# Side-chain requirements of a nanobody against the FeoB G domain

The helical site considered here, on the G domain of the Fe(2+) transporter FeoB from *Legionella pneumophila*, mixes leucines and aromatic rings with glutamates and an arginine. A binder must cover the nonpolar surface without stripping water from charged groups and leaving them unpartnered. All effects on binding below are inferred from computed models of the complex and assessments of their interfaces, so neither structures nor outcomes are measured.

Target sequence: MTHALLIGNPNCGKTTLFNALTNANQRVGNWPGVTVEKKTGEFLLGEHLIEITDLPGVYSLVANAEGISQDEQIAAQSVIDLEYDCIINVIDACHLERHLYLTSQLFELGKPVVVALNMMDIAEHRGISIDTEKLESLLGCSVIPIQAHKNIGIPALQQSLLHCSQK

Starting nanobody (VHH): EVQLVESGGGLVQPGGSLRLSCAASGFRPLLLLMSWVRQAPGKGLEWVATINLLEDSTDYVDSVKGRFTISRDNAKKSLYLQMNSLRAEDTAVYYCAKHDLETREFEYRGQGTLVTVSS

A model of the two together, with the target as the first chain:
């Protein structure tokens, strides 16, 4: 069984992707001791069971001058303490470098990351061109272009998650 | 944690050139928006130049436009500042800095490199 965490900035399409990956196989509760919603879900890829834990949307895993939000505490604690094989980092292609800030923090923590590069249709419509192969080289991890709301790229993302459990 | 090390400073005459380097190290450093900043003796910190990860956006303080060129080598995790036509007013300690994209504050990790422009 493969276990992945799903993380990204608020409004990156993370919830839409979670629903696209897990369909009707979801469990909803709260994170321990708080009223922040916790979603877990699963899907089969062949005989492989893959479980996804949806983390709160956050811009950063570290405190700023205003302190650390409850969502940031949950996301940071989950990334550090939970048992999982990899992290799906959902990135809005229209705001790539802004979203990569969280990615850089995950890298500094030594975490295994697969990037789901979302909203590729909107980026194209706005004249934004992203060379996915070059981005993979720069990041040193898989980058899967997707359009979560259209269910495009989902099988490729699912397939990439199979490689997370090799270690 | 990413470490930043500046080098390439020295004593140079007015009109001369220097090339500053900044090397990043650490486990899987991802350098995003990067800047050179400087601090002249007895003065505050001054932003000099900025370059983004994809190298398609650069910006400079007016006083160095046309004389300084910021660049980067993402494979080497390195940042550069080519400084030409140096003037006495360019004398400063130069630091490479990460930007916090939310706060737009600079984050310095190195000791800087001293550039002295003097006859």
């Amino acid at each position: 069984m493969t276990h992945a965490l799903l993380i990204g900035n608020p409004n990156c399409g993370k919830t839409t992707l979670f629903n696209a990956l897990t369909n009707a196989n979801q469990r909803v509760g709260n994170w321990p001791g708080v009223t922040v919603e916790k979603k877990t879900g699963e899907f089969l890829l062949g005989e492989h069971l893959i479980e996804i834990t949806d983390l709160p949307g956050v811009y950063s895993l570290v405190a700023n001058a205003e302190g650390i939000s409850q969502d940031e505490q949950i996301a940071a604690q989950s990334v550090i303490d939970l048992e999982y094989d990899c992290i799906i980092n959902v990135i809005d292609a229209c705001h790539l470098e802004r979203h990569l800030y969280l990615t850089s923090q995950l890298f500094e923590l030594g975490k295994p990351v697969v990037v789901a590069l979302n909203m590729m249709d909107i980026a194209e419509h706005r004249g934004i061109s992203i060379d996915t192969e070059k981005l993979e080289s720069l990041l040193g991890c898989s980058v899967i272009p997707i359009q979560a709301h259209k269910n495009i790229g989902i099988p490729a993302l699912q397939q990439s998650l199979l490689h997370c459990s090799q270690k | 944690e990413v470490q930043l090390v500046e080098s390439g400073g020295g004593l140079v005459q007015p009109g001369g050139s220097l090339r500053l380097s900044c090397a990043a190290s650490g486990f899987r450093p991802l350098l995003l928006l990067m800047s050179w900043v400087r601090q002249a003796p007895g003065k505050g910190l001054e932003w000099v130049a900025t370059i983004n990860l994809l190298e398609d956006s650069t910006d400079y303080v007016d006083s160095v436009k046309g004389r300084f060129t910021i660049s980067r080598d993402n494979a080497k995790k390195s940042l550069y500042l080519q400084m030409n036509s140096l003037r006495a007013e360019d004398t400063a300690v130069y630091y490479c800095a990460k930007h916090d994209l939310e706060t737009r504050e600079f984050e310095y990790r190195g000791q800087g490199t001293l550039v002295t422009v003097s006859s």

Residues are numbered sequentially along each chain, not by an antibody scheme. In the starting model, binder L30 and L32 of CDR1 together rest against target L100, Y101, S104, F107 and L139. Binder N52 of CDR2 hydrogen-bonds to target E97, and binder L101 of CDR3 meets target Y101. Each round applies substitutions to the baseline, the best design so far, and is compared with it.

## 1. R28->Y + E102->Q

With R28->Y in CDR1 and E102->Q in CDR3, predicted binding is greatly reduced. Binder R28 lies against target F107 and hydrogen-bonds to the backbone of target L139 and G140, while binder E102 only grazes target Y59, S60 and N64. The variant has no reliable placement. Losing the arginine's bonds may matter, but the substitutions cannot be separated. The starting design remains the baseline.

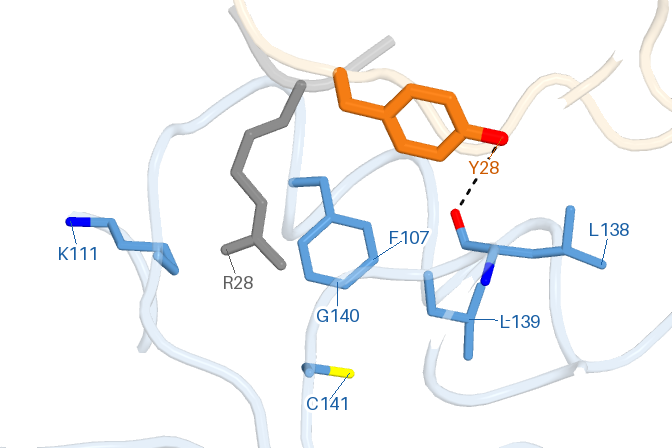
R28->Y near target F107, L139 and G140, with the old side chain gray, the new one orange and target residues blue. Only one of the repeated predictions is pictured each time, with dashes for its possible hydrogen bonds; the discussion ignores those that don't recur across predictions.

## 2. L101->W + F106->I

Predicted binding is improved by the CDR3 pair L101->W + F106->I, and both are carried forward. Where leucine touches only target Y101, tryptophan also reaches target R98, and a broad ring generally suits an arginine neighbour. Binder position 106 makes no persistent contact before or after, so tryptophan is the likelier contributor, though it is not isolated.

Elsewhere, the backbone of binder L30 gains a hydrogen bond to target S104, and binder L53 meets target L138. Binder F27 leaves target G110, and binder R28 loses its bonds to the target backbone.

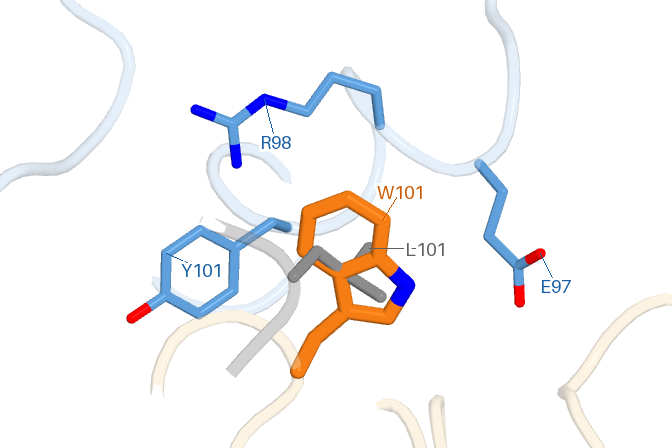
L101->W beside target E97, R98 and Y101.

## 3. N52->D + W101->L

Combining N52->D in CDR2 with W101->L in CDR3 sharply reduces predicted binding. In the baseline, binder N52 hydrogen-bonds to target E97 and binder W101 covers target R98 and Y101. The variant cannot be placed with confidence. Aspartate would put a negative charge beside that glutamate, and because the starting design docks with leucine at 101, repulsion plausibly adds to the cost of losing the ring.

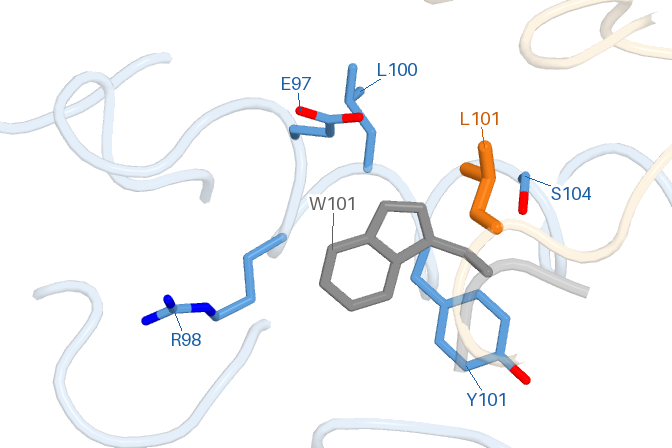
W101->L with target E97, R98, L100, Y101 and S104.

## 4. R28->K

On its own, R28->K improves predicted binding and joins the baseline. The CDR1 arginine by now merely brushes target F107, whereas lysine lies against target E108. A flexible cation near this glutamate may be favourable, although no salt bridge is modelled between them.

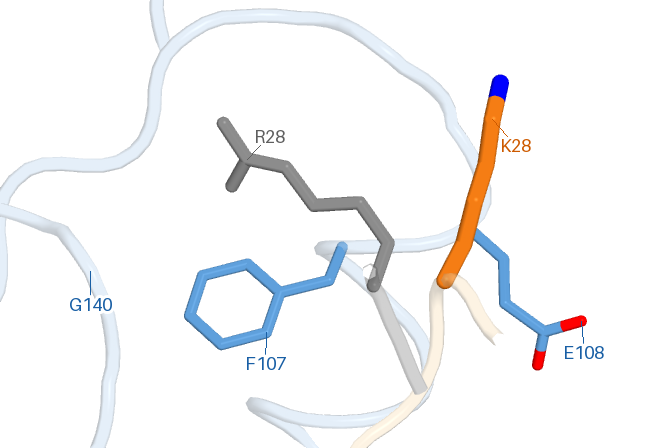
R28->K near target F107, E108 and G140.

## 5. K28->T

K28->T reduces predicted binding, so lysine stays. The short, neutral threonine loses the contact with target E108 and finds no lasting replacement. Binder F27 now meets that glutamate, but binder L30 loses both its contact with target L100 and its backbone hydrogen bond to target S104. Position 28 therefore appears to influence how the rest of CDR1 sits.

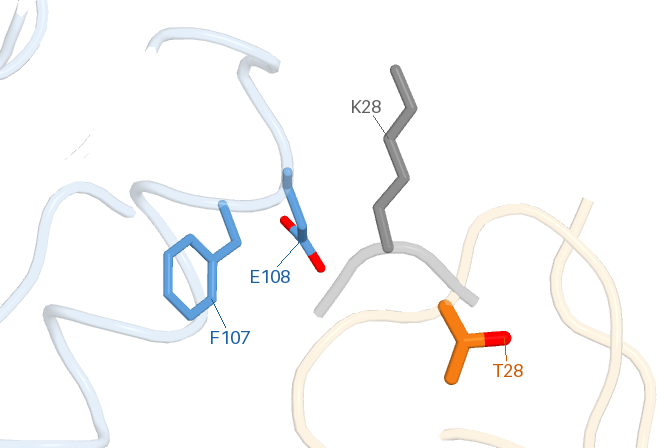
K28->T beside target F107 and E108.

## 6. P29->Y + W101->Y

Predicted binding is reduced when P29->Y in CDR1 accompanies W101->Y in CDR3, and neither is kept. Binder P29 touches target E108, and its replacement adds target S104. At binder position 101, tyrosine retains tryptophan's contacts with target E97, R98 and Y101. These contacts do not explain the decline, though a bulky ring at 29 might strain the loop.

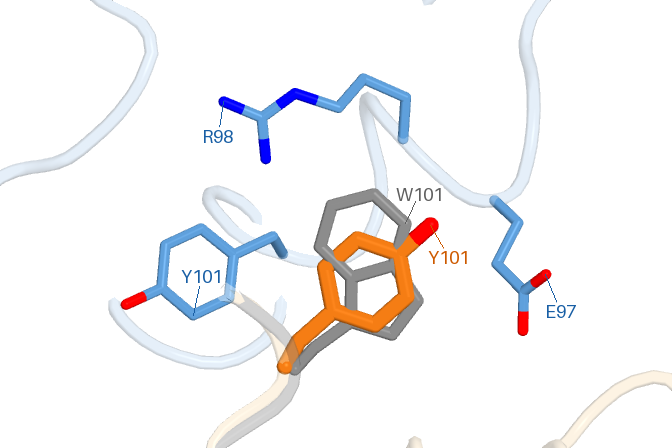
W101->Y against target E97, R98 and Y101.

## 7. H99->L + W101->Y

The CDR3 pair H99->L + W101->Y leaves predicted binding essentially unchanged, and the baseline stands. Neither residue at binder position 99 consistently touches the target, and tyrosine at 101 again meets target E97, R98 and Y101. Unless opposing effects cancel, tyrosine can stand in for tryptophan, which points to P29->Y as the liability in round 6.

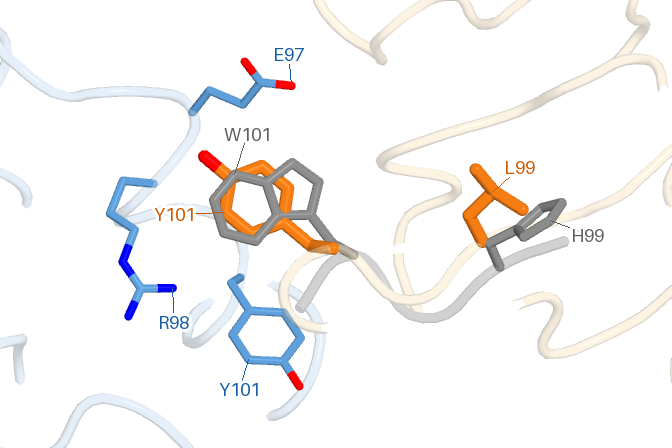
H99->L + W101->Y with target E97, R98 and Y101.

## 8. K28->W + D100->I

A large reduction in predicted binding follows K28->W in CDR1 and D100->I in CDR3. Binder K28 contacts target E108, and binder D100 hydrogen-bonds to target Y101, but their replacements yield no dependable complex. Isoleucine cannot form that side-chain bond, and tryptophan trades charge for bulk. Either could be responsible, and neither is retained.

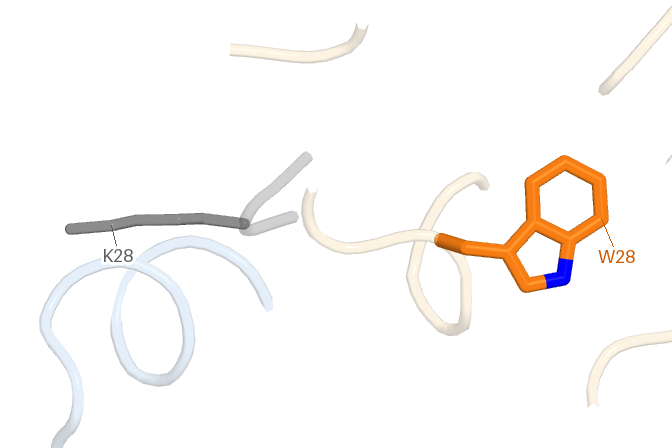
K28->W, with the old binder laid onto the new pose and no target residue close enough to be drawn.

## 9. P29->D + L54->R

P29->D in CDR1 together with L54->R in CDR2 strongly reduces predicted binding. In the baseline, binder P29 sits against target E108 and binder L54 against target L96. The variant's position is uncertain. Both substitutions look chemically mismatched, since one would set an acid beside an acid and the other a charge on a nonpolar contact, but their shares of the loss are unknown.

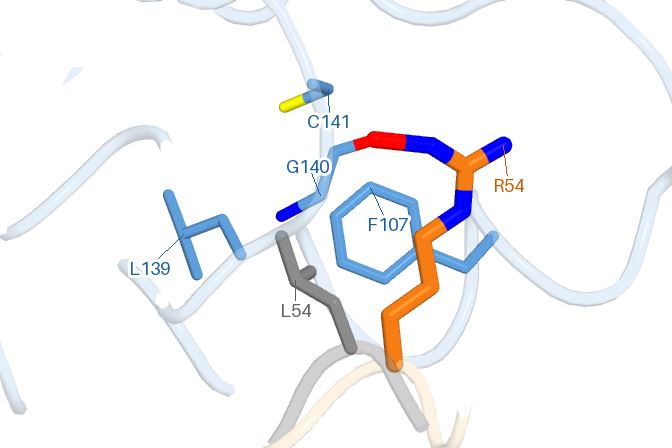
L54->R near target F107, L139, G140 and C141, with the old binder laid onto the new pose.

## 10. K28->G

With K28->G alone, predicted binding is reduced and lysine is again retained. Glycine makes no stable contact, and binder P29 shifts from target E108 to target F107 and L139. Binder L30 gains target T103 but loses target L100 and its backbone bond to target S104. Threonine causes the same losses at L30, suggesting that this leucine's seating matters more than the contacts gained nearby.

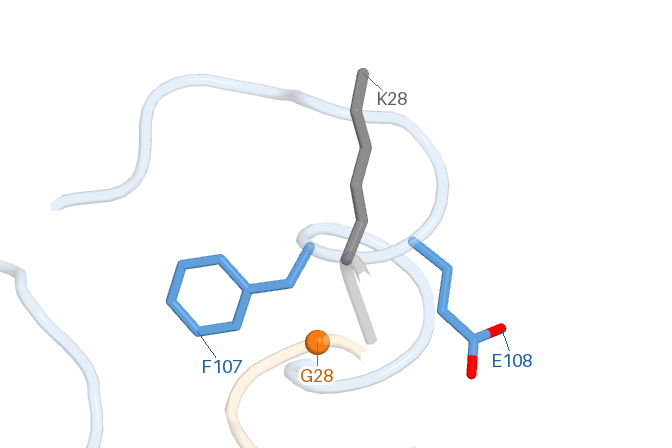
K28->G beside target F107 and E108.

## 11. L30->F + L53->Y

Predicted binding is heavily reduced by L30->F in CDR1 plus L53->Y in CDR2. Binder L30 nestles among target L100, S104, F107 and L139, and binder L53 rests on target L138. With rings at both positions, no trustworthy arrangement emerges, so the leucines stay. This nonpolar patch may select for shape as well as hydrophobicity, although either substitution could account for the result.

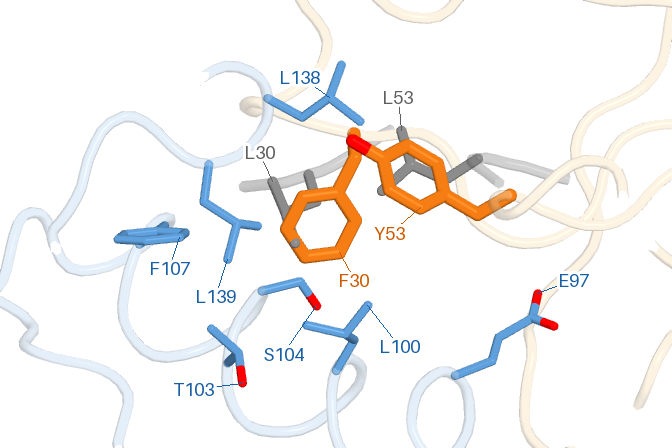
L30->F + L53->Y among target L100, S104, F107, L138 and L139.

## 12. L53->W + E102->L

Introducing L53->W in CDR2 and E102->L in CDR3 greatly reduces predicted binding. In the baseline, binder L53 touches target L138, while binder E102 forms a salt bridge with target R98 and lies against target Y101. The variant lacks a convincing binding mode. Crowding at 53 would agree with round 11, but loss of the salt bridge is also a possible cause.

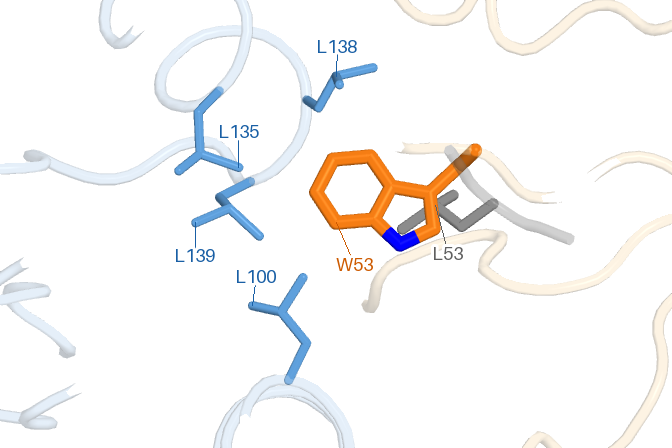
L53->W near target L100, L135, L138 and L139.

## 13. W101->N

The single CDR3 substitution W101->N leaves predicted binding much reduced. Tryptophan spans target E97, R98 and Y101, whereas the asparagine variant cannot be docked reliably. Here the effect belongs to one position. A small polar amide probably cannot supply the surface that tryptophan and tyrosine offer and that leucine provides in part.

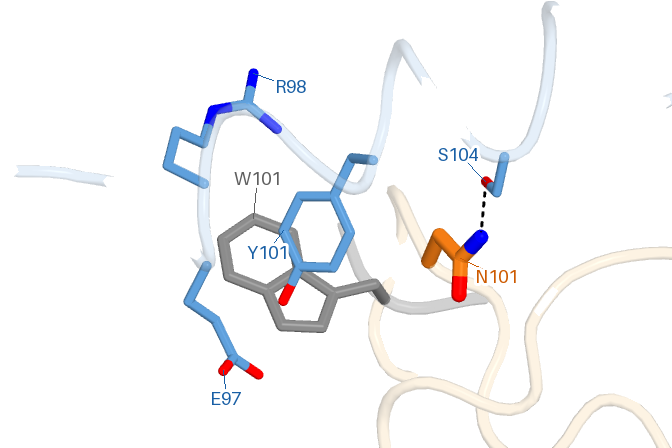
W101->N with target E97, R98, Y101 and S104.

## 14. P29->G + W101->Y

With P29->G in CDR1 and W101->Y in CDR3, predicted binding is greatly improved, and both enter the baseline. Proline rests on target E108, whereas glycine only skims target S104, F107 and E108. Tyrosine preserves the contacts with target E97, R98 and Y101, so the contacts alone do not explain the gain.

Because W101->Y appears neutral in round 7, glycine is the likelier source, though it is not tested alone. Removing the proline ring may let CDR1 settle around binder L30, a freedom that neither tyrosine nor aspartate at 29 would offer to the same degree.

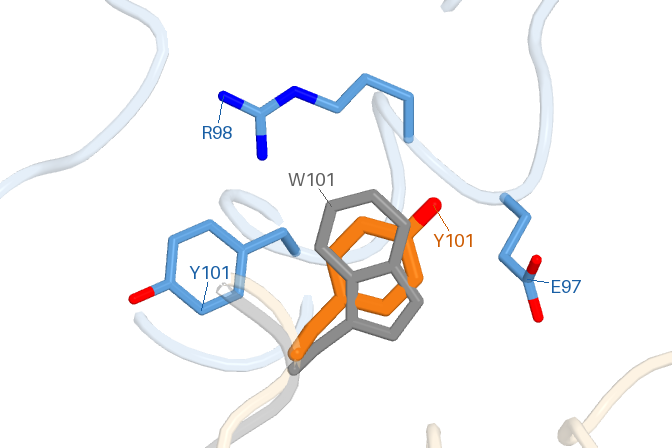
W101->Y beside target E97, R98 and Y101.

## 15. K28->V + E102->K

K28->V in CDR1 plus E102->K in CDR3 reduces predicted binding, and the baseline holds. Lysine and valine at 28 both make only glancing contact with target F107 and E108, and either residue at 102 touches target Y101. Binder Y101 loses target R98, although it and the backbone of binder L53 gain hydrogen bonds to target E97. Charge reversal near the target's arginine is a plausible cause, but it is not isolated.

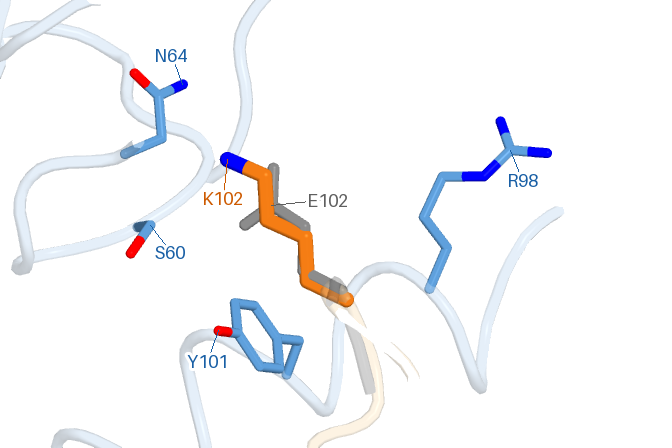
E102->K near target S60, N64, R98 and Y101.

## 16. Y101->W + E102->Y

Predicted binding is about the same after Y101->W + E102->Y in CDR3, and the pair is not adopted. Binder position 101 still covers target E97, R98 and Y101, and binder position 102 still meets target Y101. The backbone of binder L53 gains a hydrogen bond to target E97 without evident benefit. Either ring seems adequate at 101, and an acid at 102 appears dispensable in this setting.

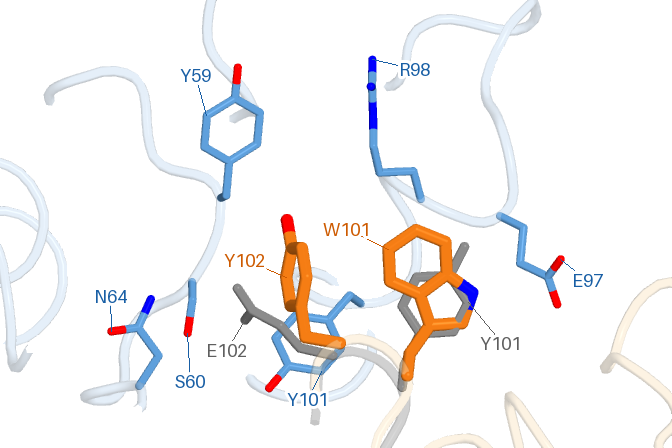
Y101->W + E102->Y with target Y59, S60, N64, E97, R98 and Y101.

## 17. K28->L

After K28->L in CDR1, predicted binding is virtually unchanged, and lysine is kept. Both side chains only graze target F107 and E108, and the backbone of binder L53 again gains a bond to target E97. With glycine at 29, the charge at 28 seems to matter little.

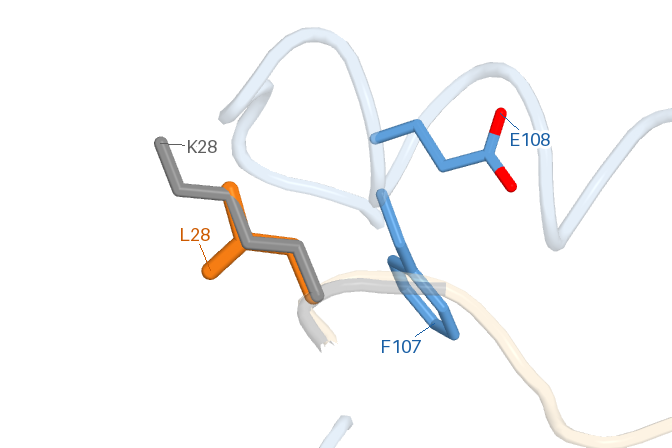
K28->L beside target F107 and E108.

## The resulting design and the preferences of the site

The best design overall comes from round 14. It carries R28->K + P29->G + L101->Y + F106->I, its interface is modelled with confidence, and its predicted binding is greatly improved over the start.

Final sequence: EVQLVESGGGLVQPGGSLRLSCAASGFKGLLLLMSWVRQAPGKGLEWVATINLLEDSTDYVDSVKGRFTISRDNAKKSLYLQMNSLRAEDTAVYYCAKHDYETREIEYRGQGTLVTVSS

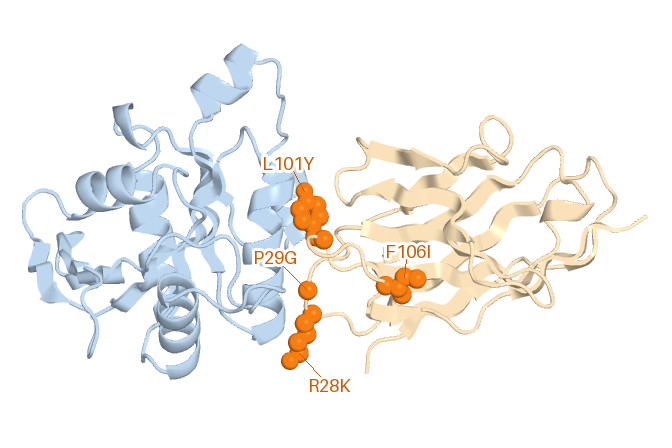
The whole final complex, with the target pale blue, the binder pale orange and side chains that differ from the start as orange spheres.

The predictions favor leucines over the site's nonpolar surface. Binder L30 sits among target L100, S104, F107 and L139, with its backbone bonded to the serine, and binder L32 covers target L100 and Y101. Binder L53 and framework N74 meet target L138, while binder L54 meets target L96 and E97. The polar groups are served by hydrogen bonds from binder N52 to target E97 and from binder D100 to target Y101. Support for these residues comes from contacts and paired substitutions only.

At binder position 101, the models favor tyrosine or tryptophan across target E97, R98 and Y101, with glutamate or tyrosine next to it at 102. In CDR1 they favor glycine at 29, alongside which lysine or leucine serves at 28.

The clearest things to avoid in the binder are asparagine at 101 and, at least beside P29, threonine or glycine at 28. Paired substitutions also argue, less directly, against aromatic rings at 28, 29, 30 and 53, acids at 29 and 52, positive charges at 54 and 102, and aliphatic replacements for the acids at 100 and 102.